# A nanobody against a Flavobacteriaceae DUF6984 family protein

The target was a DUF6984 family protein from Flavobacteriaceae: MEAKRDLKIEEYQLLENMLKELKEYDFNLNELKVVDMLDGGMGSLYIVNALKTREERKMNKAIIEKQFYDVDDVPISVSINIDTDGNLFELDIWRVDFNPIINFPKYP

The starting nanobody, numbered sequentially like the target, was: EVQLQESGGGLVQAGGSLRLSCAASGRTDSVSRYGWFRQAPGKEREFVAEIQVNTGSRYYADSVKGRFTISRDNAKNTVYLQMNSLKPEDTAVYYCAAGEKRDDGAPYWGQGTQVTVSS

The two are predicted to dock like this:
Amino acid sequence: MEAKRDLKIEEYQLLENMLKELKEYDFNLNELKVVDMLDGGMGSLYIVNALKTREERKMNKAIIEKQFYDVDDVPISVSINIDTDGNLFELDIWRVDFNPIINFPKYP
Amino acid sequence: EVQLQESGGGLVQAGGSLRLSCAASGRTDSVSRYGWFRQAPGKEREFVAEIQVNTGSRYYADSVKGRFTISRDNAKNTVYLQMNSLKPEDTAVYYCAAGEKRDDGAPYWGQGTQVTVSS
Repeated sequence: MEAKRDLKIEEYQLLENMLKELKEYDFNLNELKVVDMLDGGMGSLYIVNALKTREERKMNKAIIEKQFYDVDDVPISVSINIDTDGNLFELDIWRVDFNPIINFPKYP
Repeated sequence: EVQLQESGGGLVQAGGSLRLSCAASGRTDSVSRYGWFRQAPGKEREFVAEIQVNTGSRYYADSVKGRFTISRDNAKNTVYLQMNSLKPEDTAVYYCAAGEKRDDGAPYWGQGTQVTVSS
């Protein structure tokens, strides 16, 4: 497991802009810590929780999913997932042809 | 750790339909996405369709939108590609693929099944 770190600016912006489309969730993105996931260069992030380890947490559902496009027009799927306690769990990024992303997705 | 076996390929006339199946076995509980790809002779393998396991969201290449449908039967651990309104340019070897979240990103591939569309 990679070391935890702060969000990069582009990661914060993607999360913030996607979450703004949701009216039923209100998450504080300030001071979030994340871990880069080992998913073949897709850019996915595990979102650290102060009270529970990853092993203690269980994924519940994606609360929003959007399609983006990489610079070569290949689709990238991005979803924000919560755990069973309703806390942010994962930023799931997947280029549909299973190759690594070229550029991090930017909210239009 | 994931094994994929395609079936359902064959010879079909243009305008016809064909359904491909992909049976997944092994450690499939960590698979997050299944896809179909195709490769014609002398060409690069190209994306055709993908389905996300957790959300059911489906993605298609522009060349197949409205004609092909990917679906999944959880009970049988089987992914399907329904191909309608087939054209000669759809002729290719079709491959099933599986992507795991906790892998180095390398997909698992099936052996492929030949689809030939005659005019």

All structures and outcomes here were predicted by computation, and none was measured.

## The CDR1 and CDR3 loops

According to the structural model, aspartate in place of Gly35, proline in place of Ala98 and threonine in place of Asp104 together greatly decreased binding relative to the starting design, our first reference. Binder residues 35 and 98 had only grazed target Phe98, and residue 104 target Gly40. The mutant had no reliable docked pose. A crowding charge or a backbone-constraining proline could be responsible, but the mutations cannot be separated.

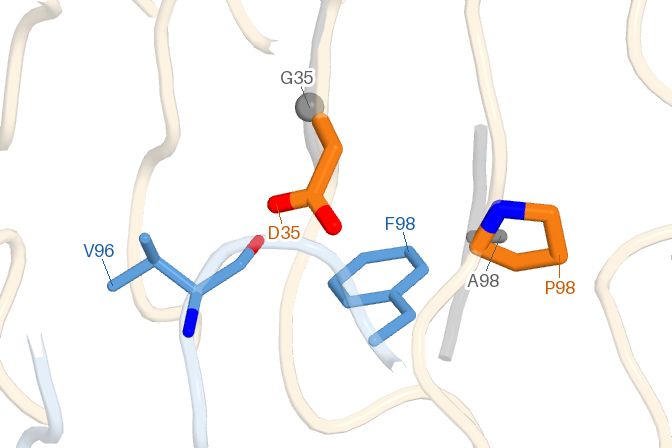
Aspartate in place of Gly35 and proline in place of Ala98, laid onto the reference pose near target Val96 and Phe98, with old side chains gray, new ones orange and target residues blue. In every panel, a dashed line is a polar contact in that particular model; the discussion ignores those that don't recur across predictions.

With threonine in place of Gly99 and tyrosine in place of Asp104, predicted affinity fell steeply. Binder Gly99 had brushed target Trp94 and Phe98, and the mutant could not be placed with confidence. Either larger side chain might have disturbed CDR3.

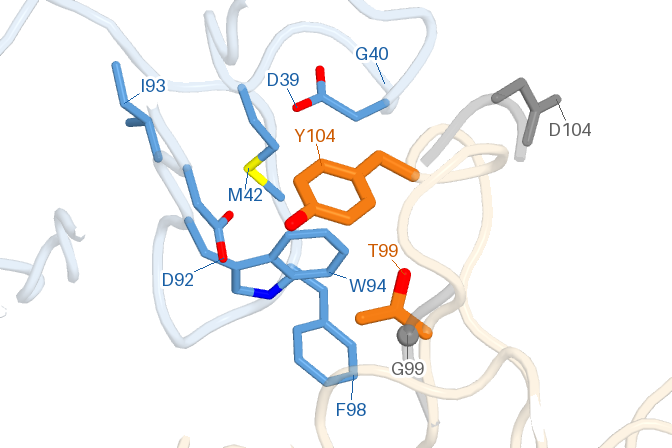
Threonine in place of Gly99 and tyrosine in place of Asp104, laid onto the reference pose near target Gly40, Trp94 and Phe98.

## CDR2 and the target's strands

Asparagine in place of Tyr59, with threonine in place of Arg102, seemed to hurt predicted binding badly. Binder Tyr59 had hydrogen-bonded to target Glu65 and Ser77 while lying against Gln67, Ser77 and Val96, whereas binder Arg102 had hardly reached target Leu38. No trustworthy pose emerged, and losing the tyrosine is the likelier cause, though it was not isolated.

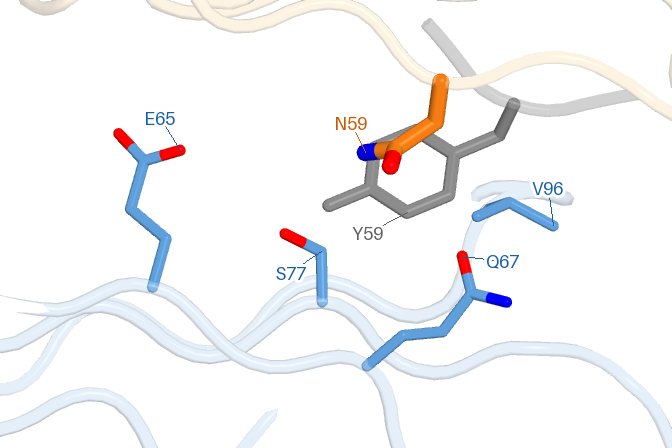
Asparagine in place of Tyr59, with target Glu65, Gln67, Ser77 and Val96.

Lysine in place of Gln52, with alanine in place of Gly99, probably improved binding, by the model's estimate. Binder Gln52 had hydrogen-bonded to target Ser77; the lysine formed salt bridges to target Glu65 and Asp92 and a hydrogen bond to Ser79. The alanine's methyl settled against target Trp94 and Phe98, although binder Arg33 lost its packing on target Phe98, and binder Lys101 on target Met37. Both charge pairing and snugger packing could have contributed. This mutant became the reference.

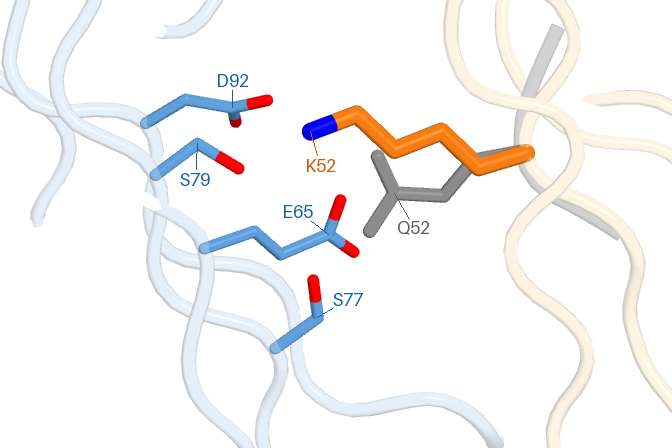
Lysine in place of Gln52, with target Glu65, Ser77, Ser79 and Asp92.

For the mutant with arginine in place of Tyr59, the computed strength of binding shrank drastically, and no dependable pose remained. Even with target Glu65 nearby, a flexible cation apparently could not replace a flat ring that both packed and hydrogen-bonded.

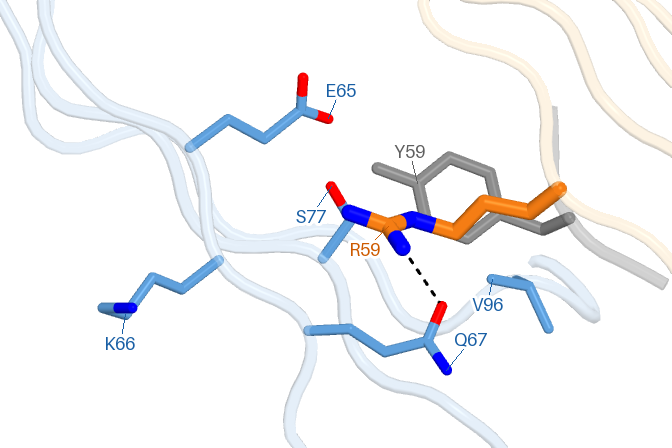
Arginine in place of Tyr59, with target Glu65, Gln67, Ser77 and Val96.

## Around target Trp94 and Phe98

According to the model, valine in place of Pro107 left binding essentially unaffected. Both small nonpolar side chains rested on target Phe98. Binder Arg33 regained that ring but lost a hydrogen bond to target Ser77, and the reference stayed as it was.

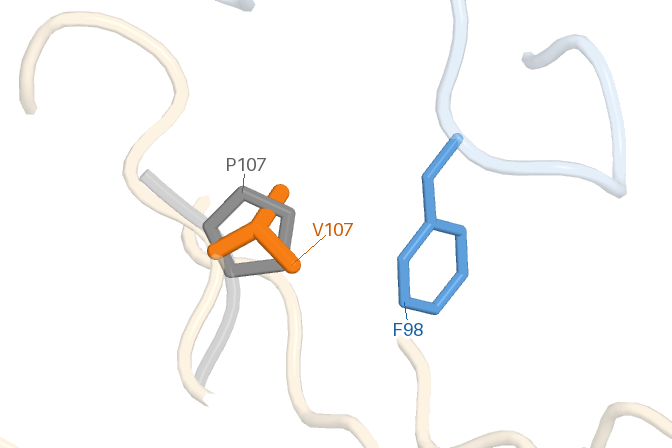
Valine in place of Pro107, with target Phe98.

With alanine in place of Arg33, arginine in place of Lys52 and serine in place of Asn54, predicted affinity fell. Binder Ala33 still touched target Trp94 but could not make the old salt bridge to Asp92 or hydrogen bond to Ser77. Binder Arg52 kept target Asp92 and reached Trp94, but let go of Glu65 and Ser79. Binder Asn54 had only skimmed target Met59, so the thinner polar network around positions 33 and 52 seems the better explanation.

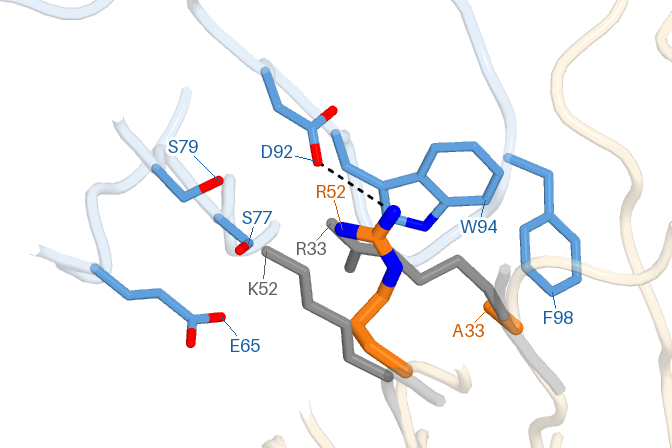
Alanine in place of Arg33 and arginine in place of Lys52, with target Glu65, Ser77, Ser79, Asp92 and Trp94.

Isoleucine in place of Glu50 seemed to hurt binding in the model. The glutamate had packed on target Val96, and the isoleucine lay against Trp94 and Phe98 instead. Binder Ala99 lost target Trp94, and binder Arg33 its bond to target Ser77. A hydrophobic residue looks suitable here, but the branched side chain may have unsettled its neighbors.

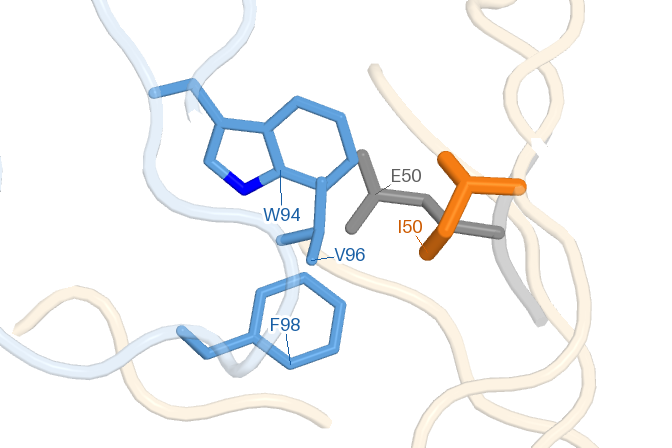
Isoleucine in place of Glu50, with target Trp94, Val96 and Phe98.

## CDR3 and the adjoining CDR2 strand

Tyrosine in place of Arg102 probably improved predicted binding. The arginine had no lasting contact, whereas the tyrosine packed on target Met37 and Glu90 and hydrogen-bonded to Glu90. Binder Lys101 gained contacts with target Asp39, Trp94 and the Ile93 backbone, while binder Arg33 lost its salt bridge to target Asp92. A ring with a polar tip plausibly suited this mixed nonpolar and acidic patch, and the mutant became the reference.

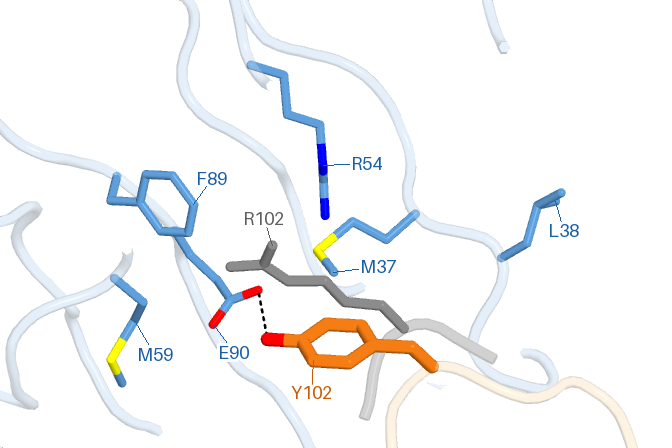
Tyrosine in place of Arg102, with target Met37, Met59 and Glu90.

For the mutant with threonine in place of Arg58, glycine in place of Asp103 and valine in place of Pro107, modelled binding weakened. Binder positions 58 and 103 had little or no target contact before or after, and valine again lay on target Phe98. Binder Arg33 recovered target Asp92 and Phe98, while binder Lys101 lost its bond to target Ile93. These contacts do not readily explain the decline.

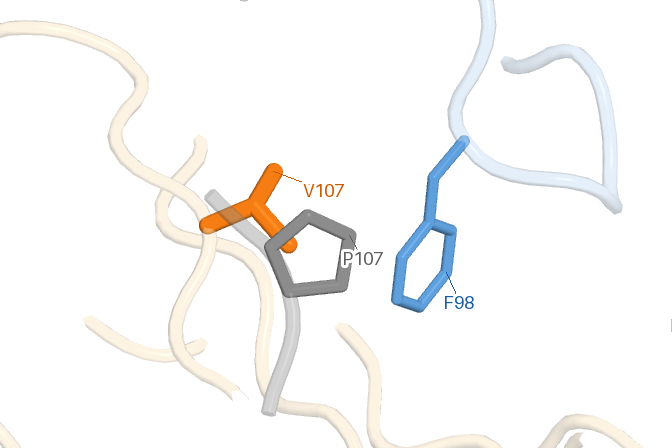
Valine in place of Pro107, with target Phe98.

According to the model, phenylalanine in place of Tyr59 decreased binding. The ring still packed on target Gln67, Ser77 and Val96, but without a hydroxyl the hydrogen bonds to Glu65 and Ser77 disappeared. The loss was milder than with arginine, suggesting that ring and hydroxyl each contributed.

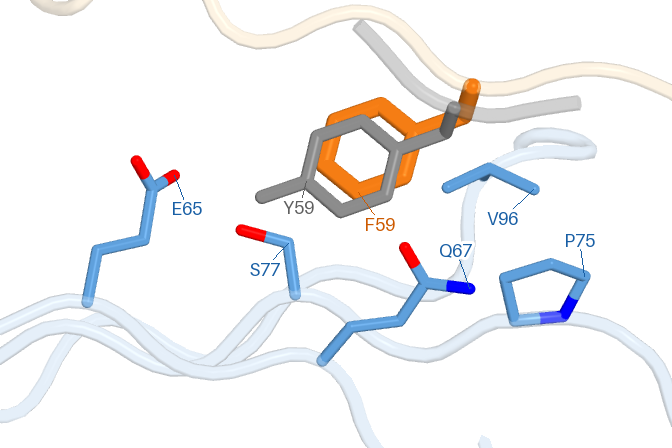
Phenylalanine in place of Tyr59, with target Glu65, Gln67, Ser77 and Val96.

With aspartate in place of Glu100, glycine in place of Asp103 and valine in place of Pro107, predicted affinity rose, and this mutant became the reference. Binder Glu100 had grazed target Trp94, but neither Asp100 nor Gly103 made steady contact. Binder Arg33 regained target Asp92, and it and binder Glu50 joined Val107 on target Phe98, while contacts with target Ser77, Ile93 and Trp94 thinned. Since the earlier mutant with Gly103 and Val107 had declined, Asp100 helped, Thr58 hurt, or both, perhaps through loop shape.

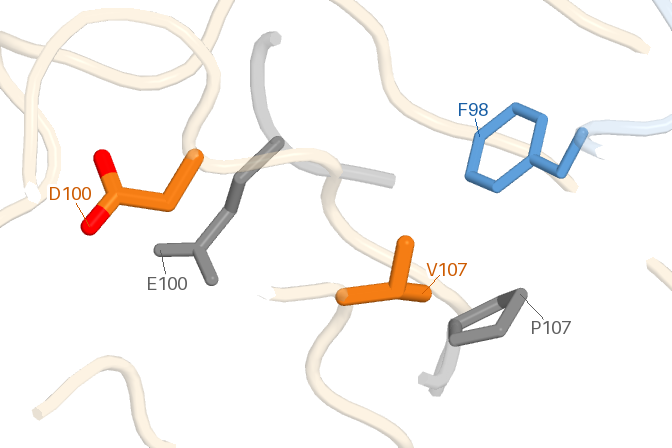
Valine in place of Pro107 and aspartate in place of Glu100, with target Phe98.

## The acidic and aromatic patches

Isoleucine in place of Tyr102 seemed to hurt computed binding severely. In the reference, the tyrosine lay against target Met37, Met59 and Glu90 and hydrogen-bonded to Glu90. Isoleucine held none of these, presumably being too short and lacking a donor.

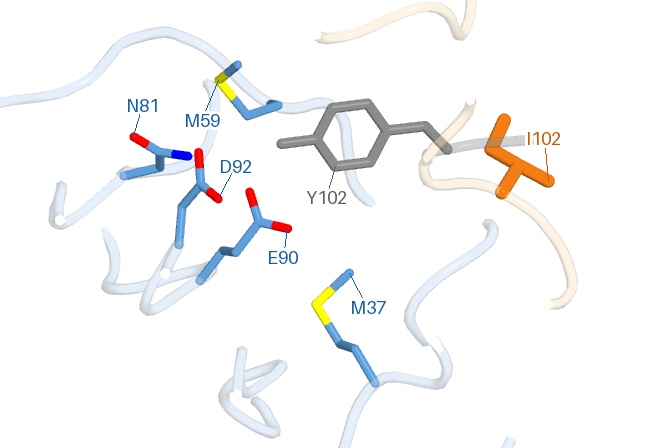
Isoleucine in place of Tyr102, with target Met37, Met59 and Glu90.

Isoleucine in place of Glu50, with tyrosine in place of Ser57, probably impaired binding greatly, the model suggested. The isoleucine preserved packing on target Val96 and Phe98. The tyrosine leaned on target Glu65 without the serine's hydrogen bond, and binder Thr55 lost Glu65 too. Isoleucine alone had cost less in an earlier reference, so bulk at position 57 may have added to the damage.

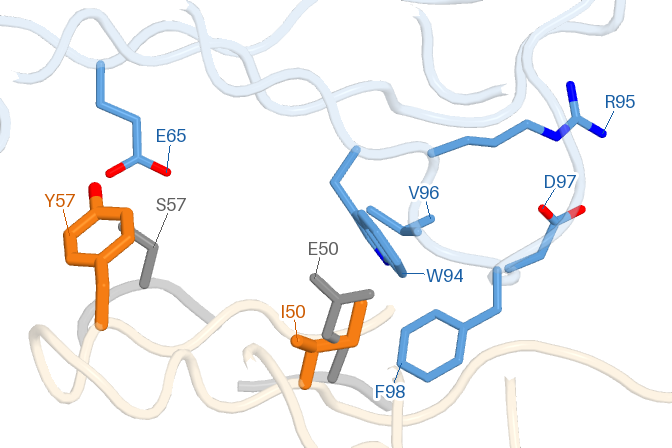
Isoleucine in place of Glu50 and tyrosine in place of Ser57, with target Glu65, Val96 and Phe98.

For the mutant with phenylalanine in place of Tyr102, predicted binding strength shrank sharply. The ring kept target Met59 but lost Met37 and Glu90. Only the hydroxyl had been removed, which suggests that its bond to target Glu90 also held the ring in position.

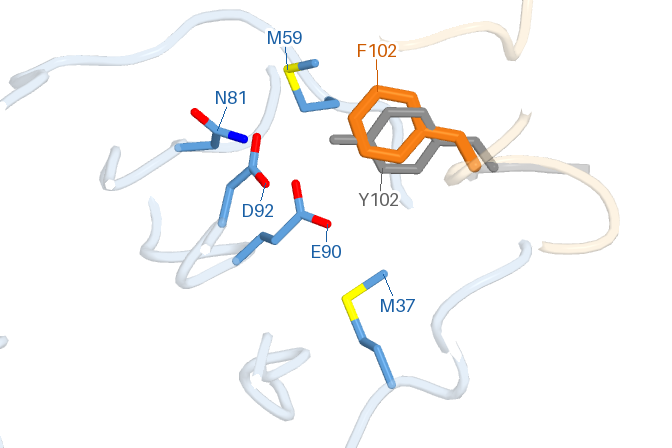
Phenylalanine in place of Tyr102, with target Met37, Met59 and Glu90.

According to the model, glutamine in place of Arg33, glycine in place of Ser57 and serine in place of Gly105 greatly decreased binding. The glutamine kept packing on target Trp94 and Phe98 and hydrogen-bonded to Trp94, but the salt bridge to Asp92 was gone. The glycine could not bond to target Glu65, and the serine lost a faint contact with target Leu38. New packing elsewhere apparently did not offset the lost bonds to acidic residues, though no single mutation can be blamed.

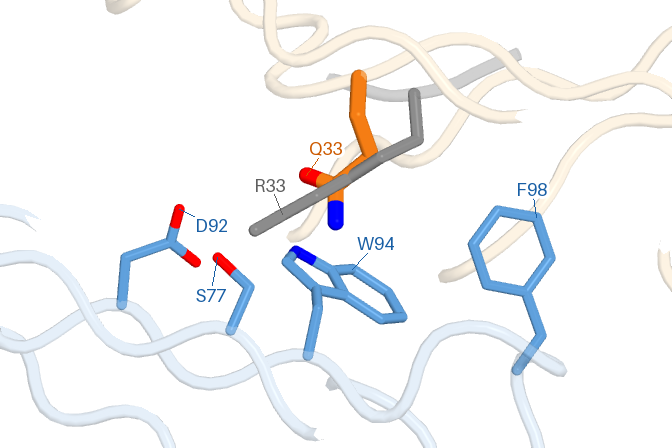
Glutamine in place of Arg33, with target Ser77, Asp92, Trp94 and Phe98.

With asparagine in place of Ala99, predicted affinity fell. The asparagine kept target Trp94 but lost Phe98, despite binder Glu50 gaining a hydrogen bond to target Trp94. A larger, polar side chain seems a poorer fit against these rings.

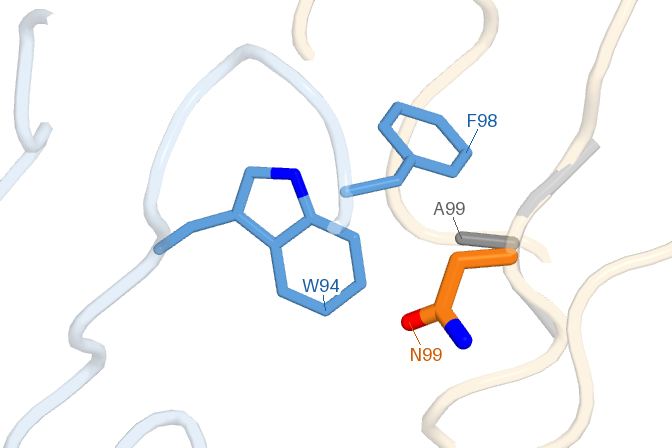
Asparagine in place of Ala99, with target Trp94 and Phe98.

## The interface as a whole

The best design carried Lys52, Ala99, Asp100, Tyr102, Gly103 and Val107. It had a confidently modelled interface and was predicted to bind far better than the start: EVQLQESGGGLVQAGGSLRLSCAASGRTDSVSRYGWFRQAPGKEREFVAEIKVNTGSRYYADSVKGRFTISRDNAKNTVYLQMNSLKPEDTAVYYCAAADKYGDGAVYWGQGTQVTVSS

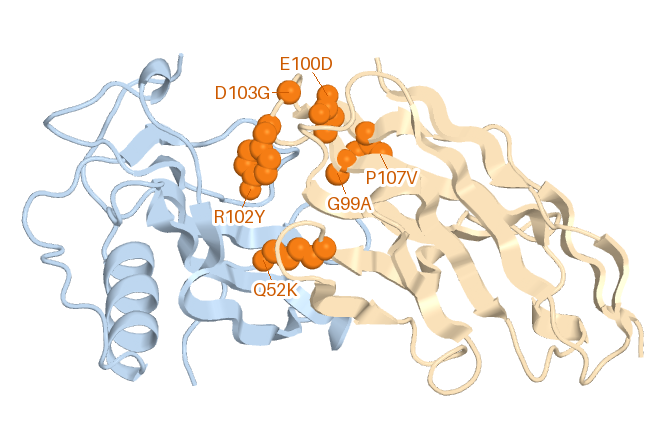
The final complex, with the target pale blue, the binder pale orange and side chains that differ from the start as orange spheres.

The predictions favor a binder that meets the target's acidic residues with cations and hydroxyls. Binder Arg33, Lys52 and Lys101 converged on target Asp92, with Lys52 also reaching Glu65, and Lys101 reaching Asp39 and Glu90. Small hydroxyl-bearing residues at binder positions 55 and 57 bonded to target Glu65. The clearest preferences were for tyrosine at binder position 59, facing target Glu65 and Ser77, and at position 102, facing target Glu90 and the neighboring methionines.

Over target Trp94 and Phe98, the predictions favor compact side chains: alanine at binder position 99, and proline or valine at 107. Binder Phe37 and Phe47, never varied, covered the target loop from Val96 to Phe98. The changes to avoid are removing either tyrosine's hydroxyl, isoleucine at 50 and asparagine at 99. On the weaker evidence of combined mutations, so are removing the charge at 33 and replacing Ser57.